The target is a bacterial acyltransferase.

Target sequence: MDVKGIITYKAFYYYCNFSAYFYSVYTYIYCYFKGISIGNSNKFFGLPTIVRHPDSIISIASKCRFRSDNDSNLIGVSRKCILSTHKKYSKIIIGDNCGFSGTSIGCLIEIVIENNVIFGANTLVTDFDWHNLNPNMRSYPVETGKAVYIEENVFVGYGSIILKGVKIGKNSVIGANSVVTSDIPPNCIAAGNPCKVLSFFK

Starting nanobody, numbered sequentially rather than by an antibody scheme: EVQLVESGGGLVQAGGSLRLSCAASGSTLSIFNTRWYRQAPGKQRELVASIYSRDITDYVDSVKGRFTISRDNAENTLYLQMNSLKPEDTAVYYCWDLKRLTMDGDYWGQGTQVTVSS

A model of the two together, with the target as the first chain:
């Protein structure tokens, strides 16, 4: 019986859950004052950064987990979760029972994440180019984007990037370190840069 | 798969009210993004109202305060309550939900005609 292993492993587990209680209380108060719509039973491991543009919507339903501390996911979290809206009328809509680990969601138009979606550590979802693609316009703000939709039960692997205009169909898996630039059908495994379908679930 | 059937349109005098319904069969309406669009003669189809999860709603400026989008998940039905109707609201009204957006394009029903006389 490994007494050192048992004690230290349990201590780490209880520390993470104990600290998450206080981070979650703080984050609920923070959401209330920042006008962020948030449902019940969400849990925060570390403090996320959430920036809501005036007249935009950030809505988080229930039972989501946000892992922002470096040790909040043992696969390695290298940054806080970040949710940001960048324009009047932008919308981030997050369903129930989603998981985020150092995930950045940068929204100009609309990003909808349905129920039971899991993002691996250090993932990015964005619906716009953060700088103008025209070199002559590089210093001007980007005013356009294309909505991103991630359907229920999708798993987005570690380090993957979901770009503007993408719809990811239900139950699909995005392999680690993929760059998704086009729609992914439901019930498949896709990976790569650019991300392509590798196989379908039966 | 899911077919959407719009109903409740008709001829009404300015200042009147209509309630549009959108019934779905085969599967449930999206709880995350469900919308009403309209298309007036000679114009492009335009967004009128959206309802998202947690009953968050959004409206085009021209209908704010006059139109109310709602959804009955038990009846699998989307509604648009239109009050204080104006002649410029005359159009064919279509419902849409996120399940209509496919890789092959959007699917649309026949719509329901709303005509507002002065």

All structures here are models, and every effect on binding is predicted from them rather than measured.

The first candidate combines F32H in the binder's CDR1 with S53V in CDR2, and it is predicted to impair binding severely. In the starting design, our reference, F32 rests against target G95, V112, E114 and N115, while S53 only grazes target I93. The candidate has no reliable modelled pose. A smaller, more polar histidine may fill the phenylalanine's place poorly, but valine could also be responsible.

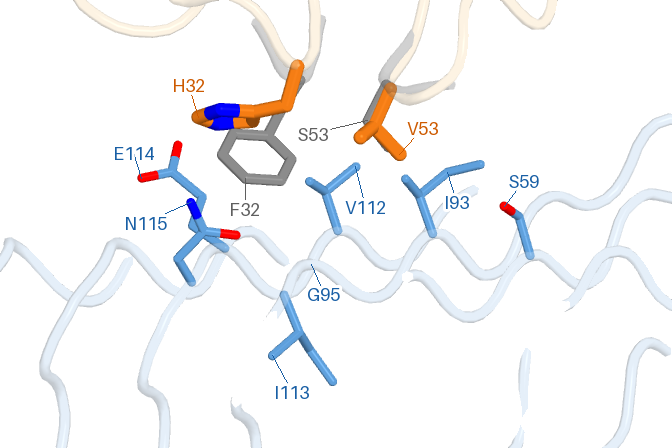
F32H and S53V laid onto the earlier pose near target I93, G95, V112, E114 and N115, with old side chains gray, new ones orange and target residues blue. The close-ups each come from a single predicted structure, whose polar contacts are dashed; the text counts only contacts that most of the models share.

I31T, in CDR1, is predicted to be harmless, though no better than the reference. Isoleucine only brushes target N115, and threonine makes no lasting contact, so there seems little to gain or lose. The reference keeps I31.

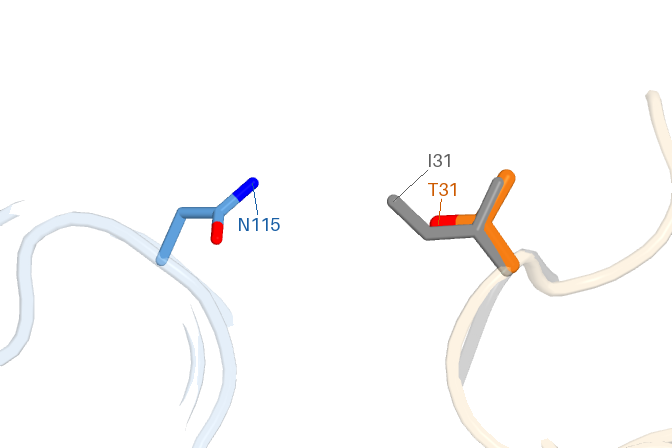
I31T beside target N115.

Together, D58S in CDR2 and L101A in CDR3 are expected to help. D58 lies against target K91 and forms a salt bridge with it, which serine replaces with a hydrogen bond. Alanine gives up leucine's packing on target Y149 and K167 but keeps the backbone hydrogen bond to K167. These lighter contacts do not explain the gain, and neither swap can be credited alone. Both enter the reference.

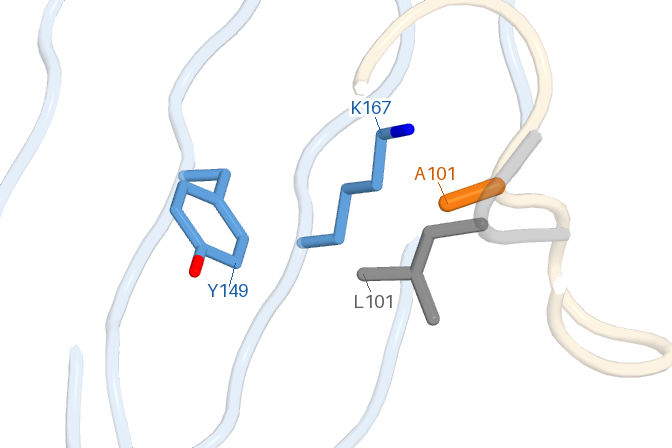
L101A with target Y149 and K167.

F32Y scores below the new reference. Tyrosine stays against target E114 and N115 and adds hydrogen bonds to E152 and to the side chain and backbone of N115. However, it loses phenylalanine's packing on G95 and V112, and binder M103 loses touch with target P185. In this setting the new polar contacts apparently do not repay the lost packing, and F32 stays.

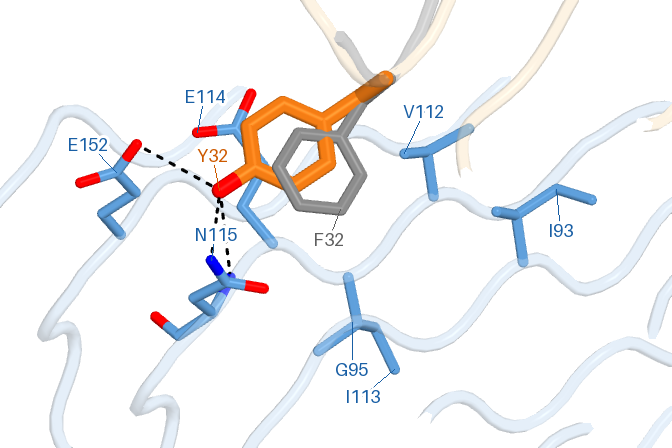
F32Y among target G95, V112, E114, N115 and E152.

Pairing Y52I in CDR2 with A101S in CDR3 is computed to be strongly unfavorable. In the reference, Y52 lies across target strand residues K91, I93 and E110 and hydrogen bonds to E110. Isoleucine has neither the broad ring nor the hydroxyl, whereas serine could in principle keep A101's backbone bond to target K167. That makes Y52I the likelier cause, though the pose is too uncertain to check.

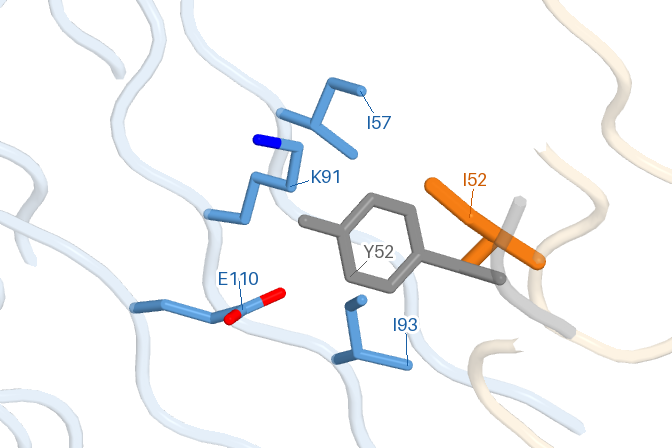
Y52I near target I57, K91, I93 and E110.

The CDR1 swap N33T is expected to hurt. Asparagine hydrogen bonds to target E110, while threonine makes only glancing contact with E110 and V112. Threonine can donate a hydrogen bond too, but its shorter, branched side chain probably cannot reach the carboxylate as well. N33 is retained.

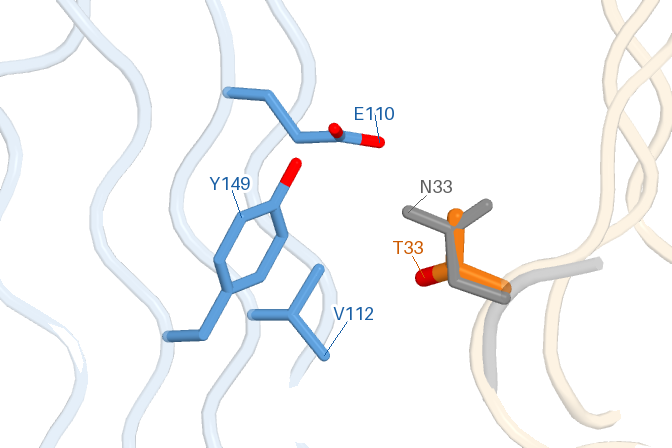
N33T with target E110, V112 and Y149.

The next candidate joins Y52I to L98Q in CDR3 and scores far below the reference. Besides removing the tyrosine that bonds to target E110, it puts a polar amide in place of a leucine that packs on target Y149 and bonds through its backbone to K167. No dependable pose emerges. Y52I has now fared badly with different partners, which adds suspicion without clearing L98Q.

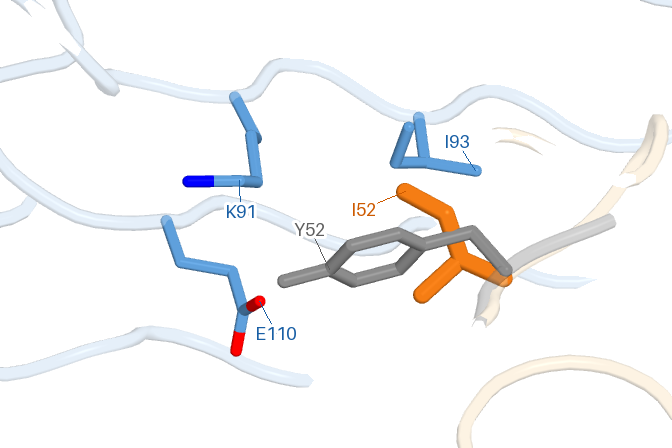
Y52I laid onto the earlier pose beside target K91, I93 and E110.

R54Y in CDR2 with L98G in CDR3 is predicted to be very harmful. The reference's R54 hydrogen bonds to target S37 and leans on A61, and a rigid tyrosine may be unable to follow the same path. Glycine removes the side chain that meets target Y149 and may loosen CDR3. The candidate cannot be placed with confidence, so the cost cannot be divided between the swaps.

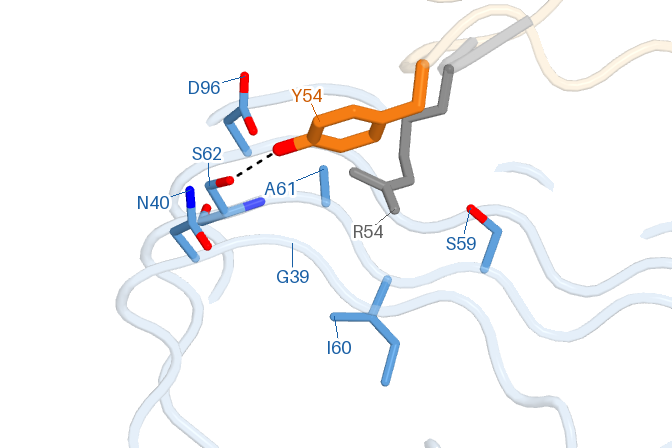
R54Y near target G39, S59, I60 and A61.

Introducing the aromatic pair R54F and A101Y is also expected to hurt badly, and again leaves the pose unresolved. Phenylalanine cannot replace arginine's hydrogen bond to target S37. At binder position 101, where alanine bonds to target K167 through its backbone, a bulky ring might crowd the loop. Either explanation is plausible.

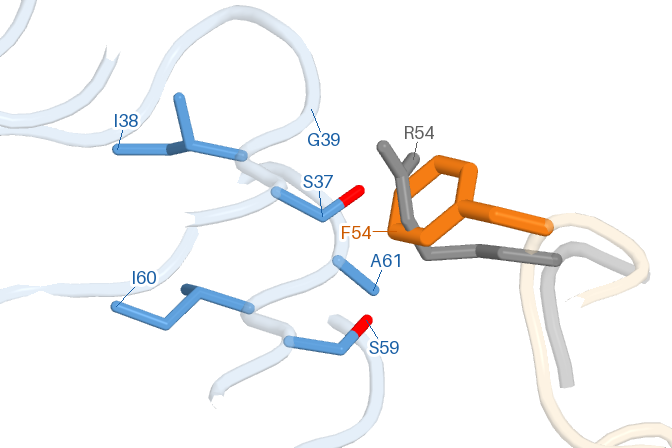
R54F near target S37, S59, I60 and A61.

Y52R and R54D, both in CDR2, are computed to be highly unfavorable together. Arginine at 52 might seem a match for target E110, but it discards the ring's packing and brings a positive charge near target K91. Aspartate at 54 reverses the charge and is probably too short to reach target S37. With no trustworthy pose these remain inferences, and the reference is unchanged.

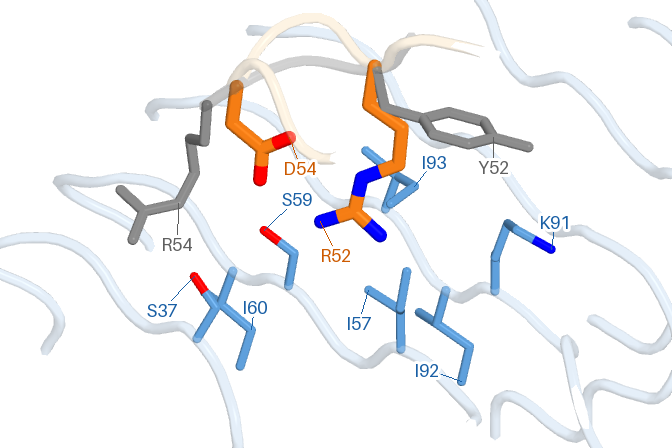
Y52R and R54D laid onto the earlier pose near target S37, I57, S59, K91 and I93.

S53Y, on its own in CDR2, is predicted to improve binding. Where serine hardly reaches target I93, tyrosine settles against target loop residues A61, G95 and D96 and hydrogen bonds to D96. Elsewhere, the binder's framework residue D61 gains a salt bridge with target K88. The ring appears to cover surface that serine leaves unused while supplying a donor for an acidic neighbor. This candidate becomes the reference.

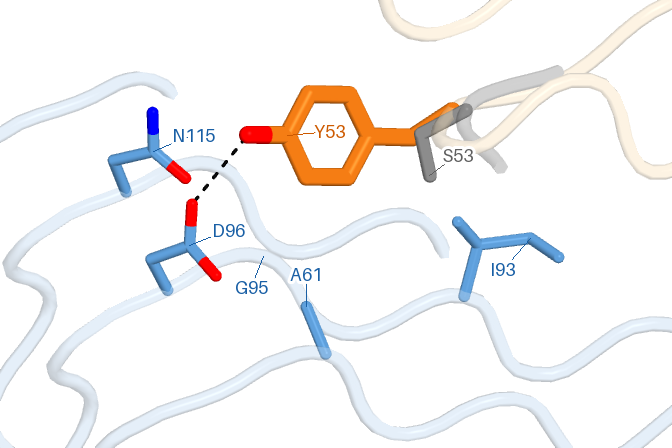
S53Y with target A61, I93, G95, D96 and N115.

T102Y in CDR3 scores about level with that reference. Threonine just touches target D183, and tyrosine only skims D183 and K167. The larger side chain finds no firm contact in this model, and the swap is not carried forward.

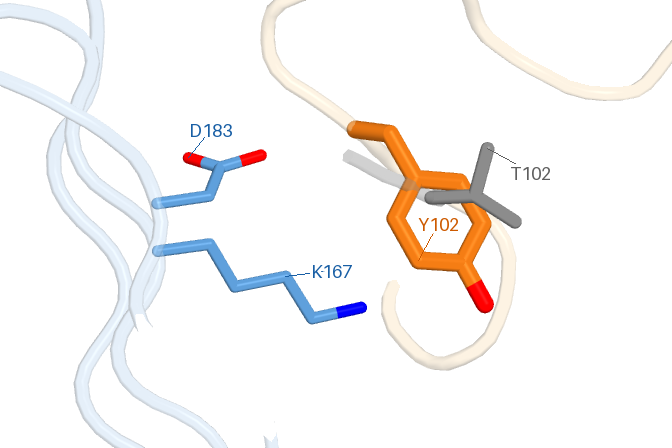
T102Y beside target K167 and D183.

Placing arginines in CDR2 and CDR3, through Y52R and A101R, is predicted to impair binding greatly. The tyrosine that spans target K91, I93 and E110 is gone, and the new positive charges would sit near target K91 and K167, respectively. Repulsion and lost packing may both contribute, but the model offers no reliable arrangement to confirm it.

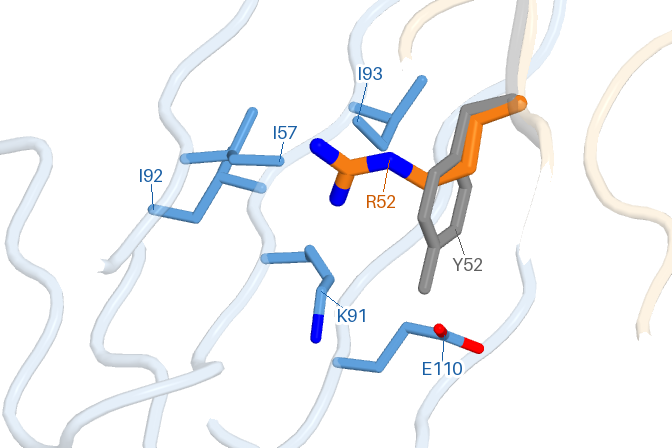
Y52R laid onto the earlier pose near target I57, K91, I93 and E110.

F32S is computed to be unfavorable. Serine touches and hydrogen bonds to target E114 but abandons the ring's contacts with G95, V112 and N115. Binder R54 also loses a hydrogen bond to target S59, and binder D61 loses its salt bridge with target K88. A large side chain at 32 may therefore help seat the whole nanobody. The reference keeps F32.

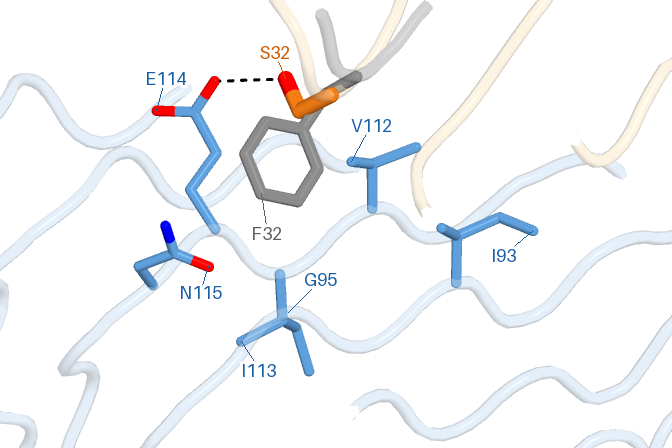
F32S among target G95, V112, E114 and N115.

F32Y combined with M103E in CDR3 scores above the reference. Tyrosine again leaves target G95 and V112. It packs on E114, N115 and E152 and hydrogen bonds to E152 and to both the side chain and backbone of N115, while binder Y53 gains its own bond to N115. Glutamate at 103 gives up methionine's packing on target D183 and finds no steady partner.

F32Y alone was predicted to hurt before Y53 was present. The tyrosines may now cooperate around target N115, or M103E may let CDR3 sit differently, and this comparison cannot separate those possibilities. Both swaps join the reference.

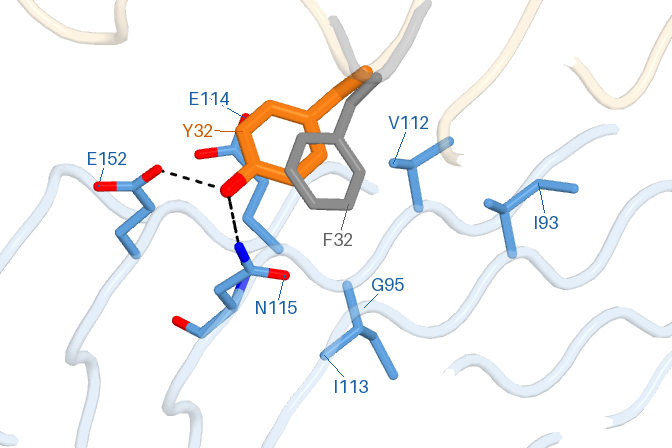
F32Y with target G95, V112, E114, N115 and E152.

On this updated reference, T102Y is predicted to be helpful. Threonine here rests on target P186, whereas tyrosine lies along D183, I184 and P185 and hydrogen bonds to the backbone of D183. Aromatic rings often pack well against proline. Since the same swap made little difference earlier, the intervening changes, perhaps the removal of neighboring M103, seem to have opened this site. Y102 is kept.

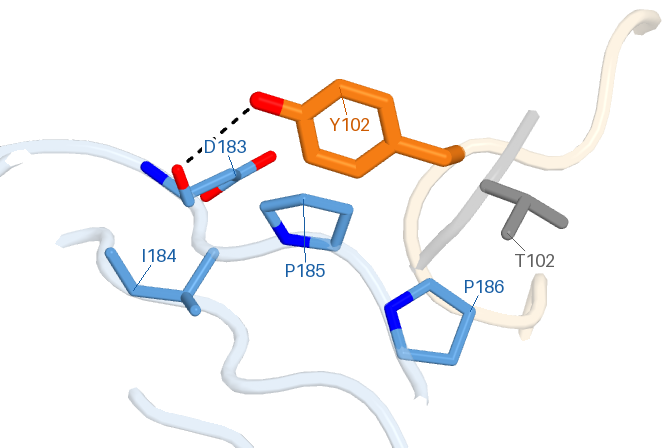
T102Y against target D183, I184, P185 and P186.

That candidate is the best overall. It carries F32Y, S53Y, D58S, L101A, T102Y and M103E, has a confidently modelled interface, and is predicted to bind far better than the starting nanobody.

Final sequence: EVQLVESGGGLVQAGGSLRLSCAASGSTLSIYNTRWYRQAPGKQRELVASIYYRDITSYVDSVKGRFTISRDNAENTLYLQMNSLKPEDTAVYYCWDLKRAYEDGDYWGQGTQVTVSS

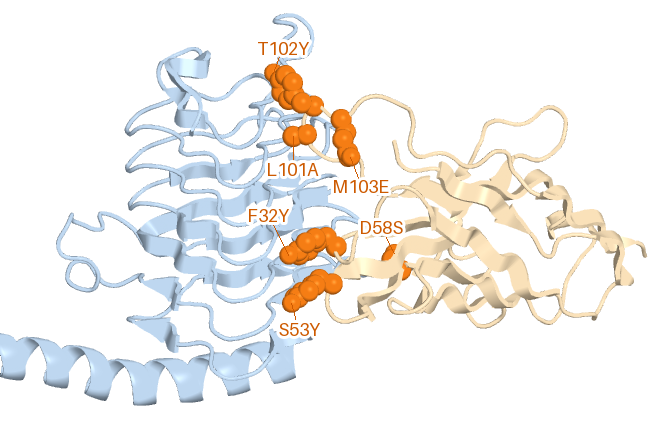
The whole final complex, with the target pale blue, the binder pale orange and side chains that differ from the start shown as orange spheres.

Against this target, the predictions favor keeping hydrogen bond donors around target E110. Binder N33 and Y52 bond to it, with Y52 also covering target K91, I93 and V112, and binder R35 forms a salt bridge with it while bonding to target Y149. They also favor keeping the long, polar R54, which reaches target S37, S59 and I60, and the hydrophobic L98 against target Y149. Every candidate that replaces Y52, R54 or L98 scores far lower, although each includes another swap.

On the target's loops, the models favor tyrosines that can both pack and hydrogen bond: binder Y53 at target D96 and N115, Y32 at N115 and E152, and Y102 along D183 to P185. The latter two depend on context, so Y32 is best kept with Y53 and E103, and Y102 with that whole set. In the final model, charge pairing adds support, with binder R100 meeting target E114 and E151 and binder D61 meeting target K88. Small residues are accommodated at binder positions 58 and 101, and neither 31 nor 103 appears to need a direct contact.

The predictions argue against serine at binder position 32 and threonine at 33. On the weaker evidence of paired swaps, they also discourage replacing Y52, R54 or L98, introducing histidine at 32 with valine at 53, or putting tyrosine or arginine at 101.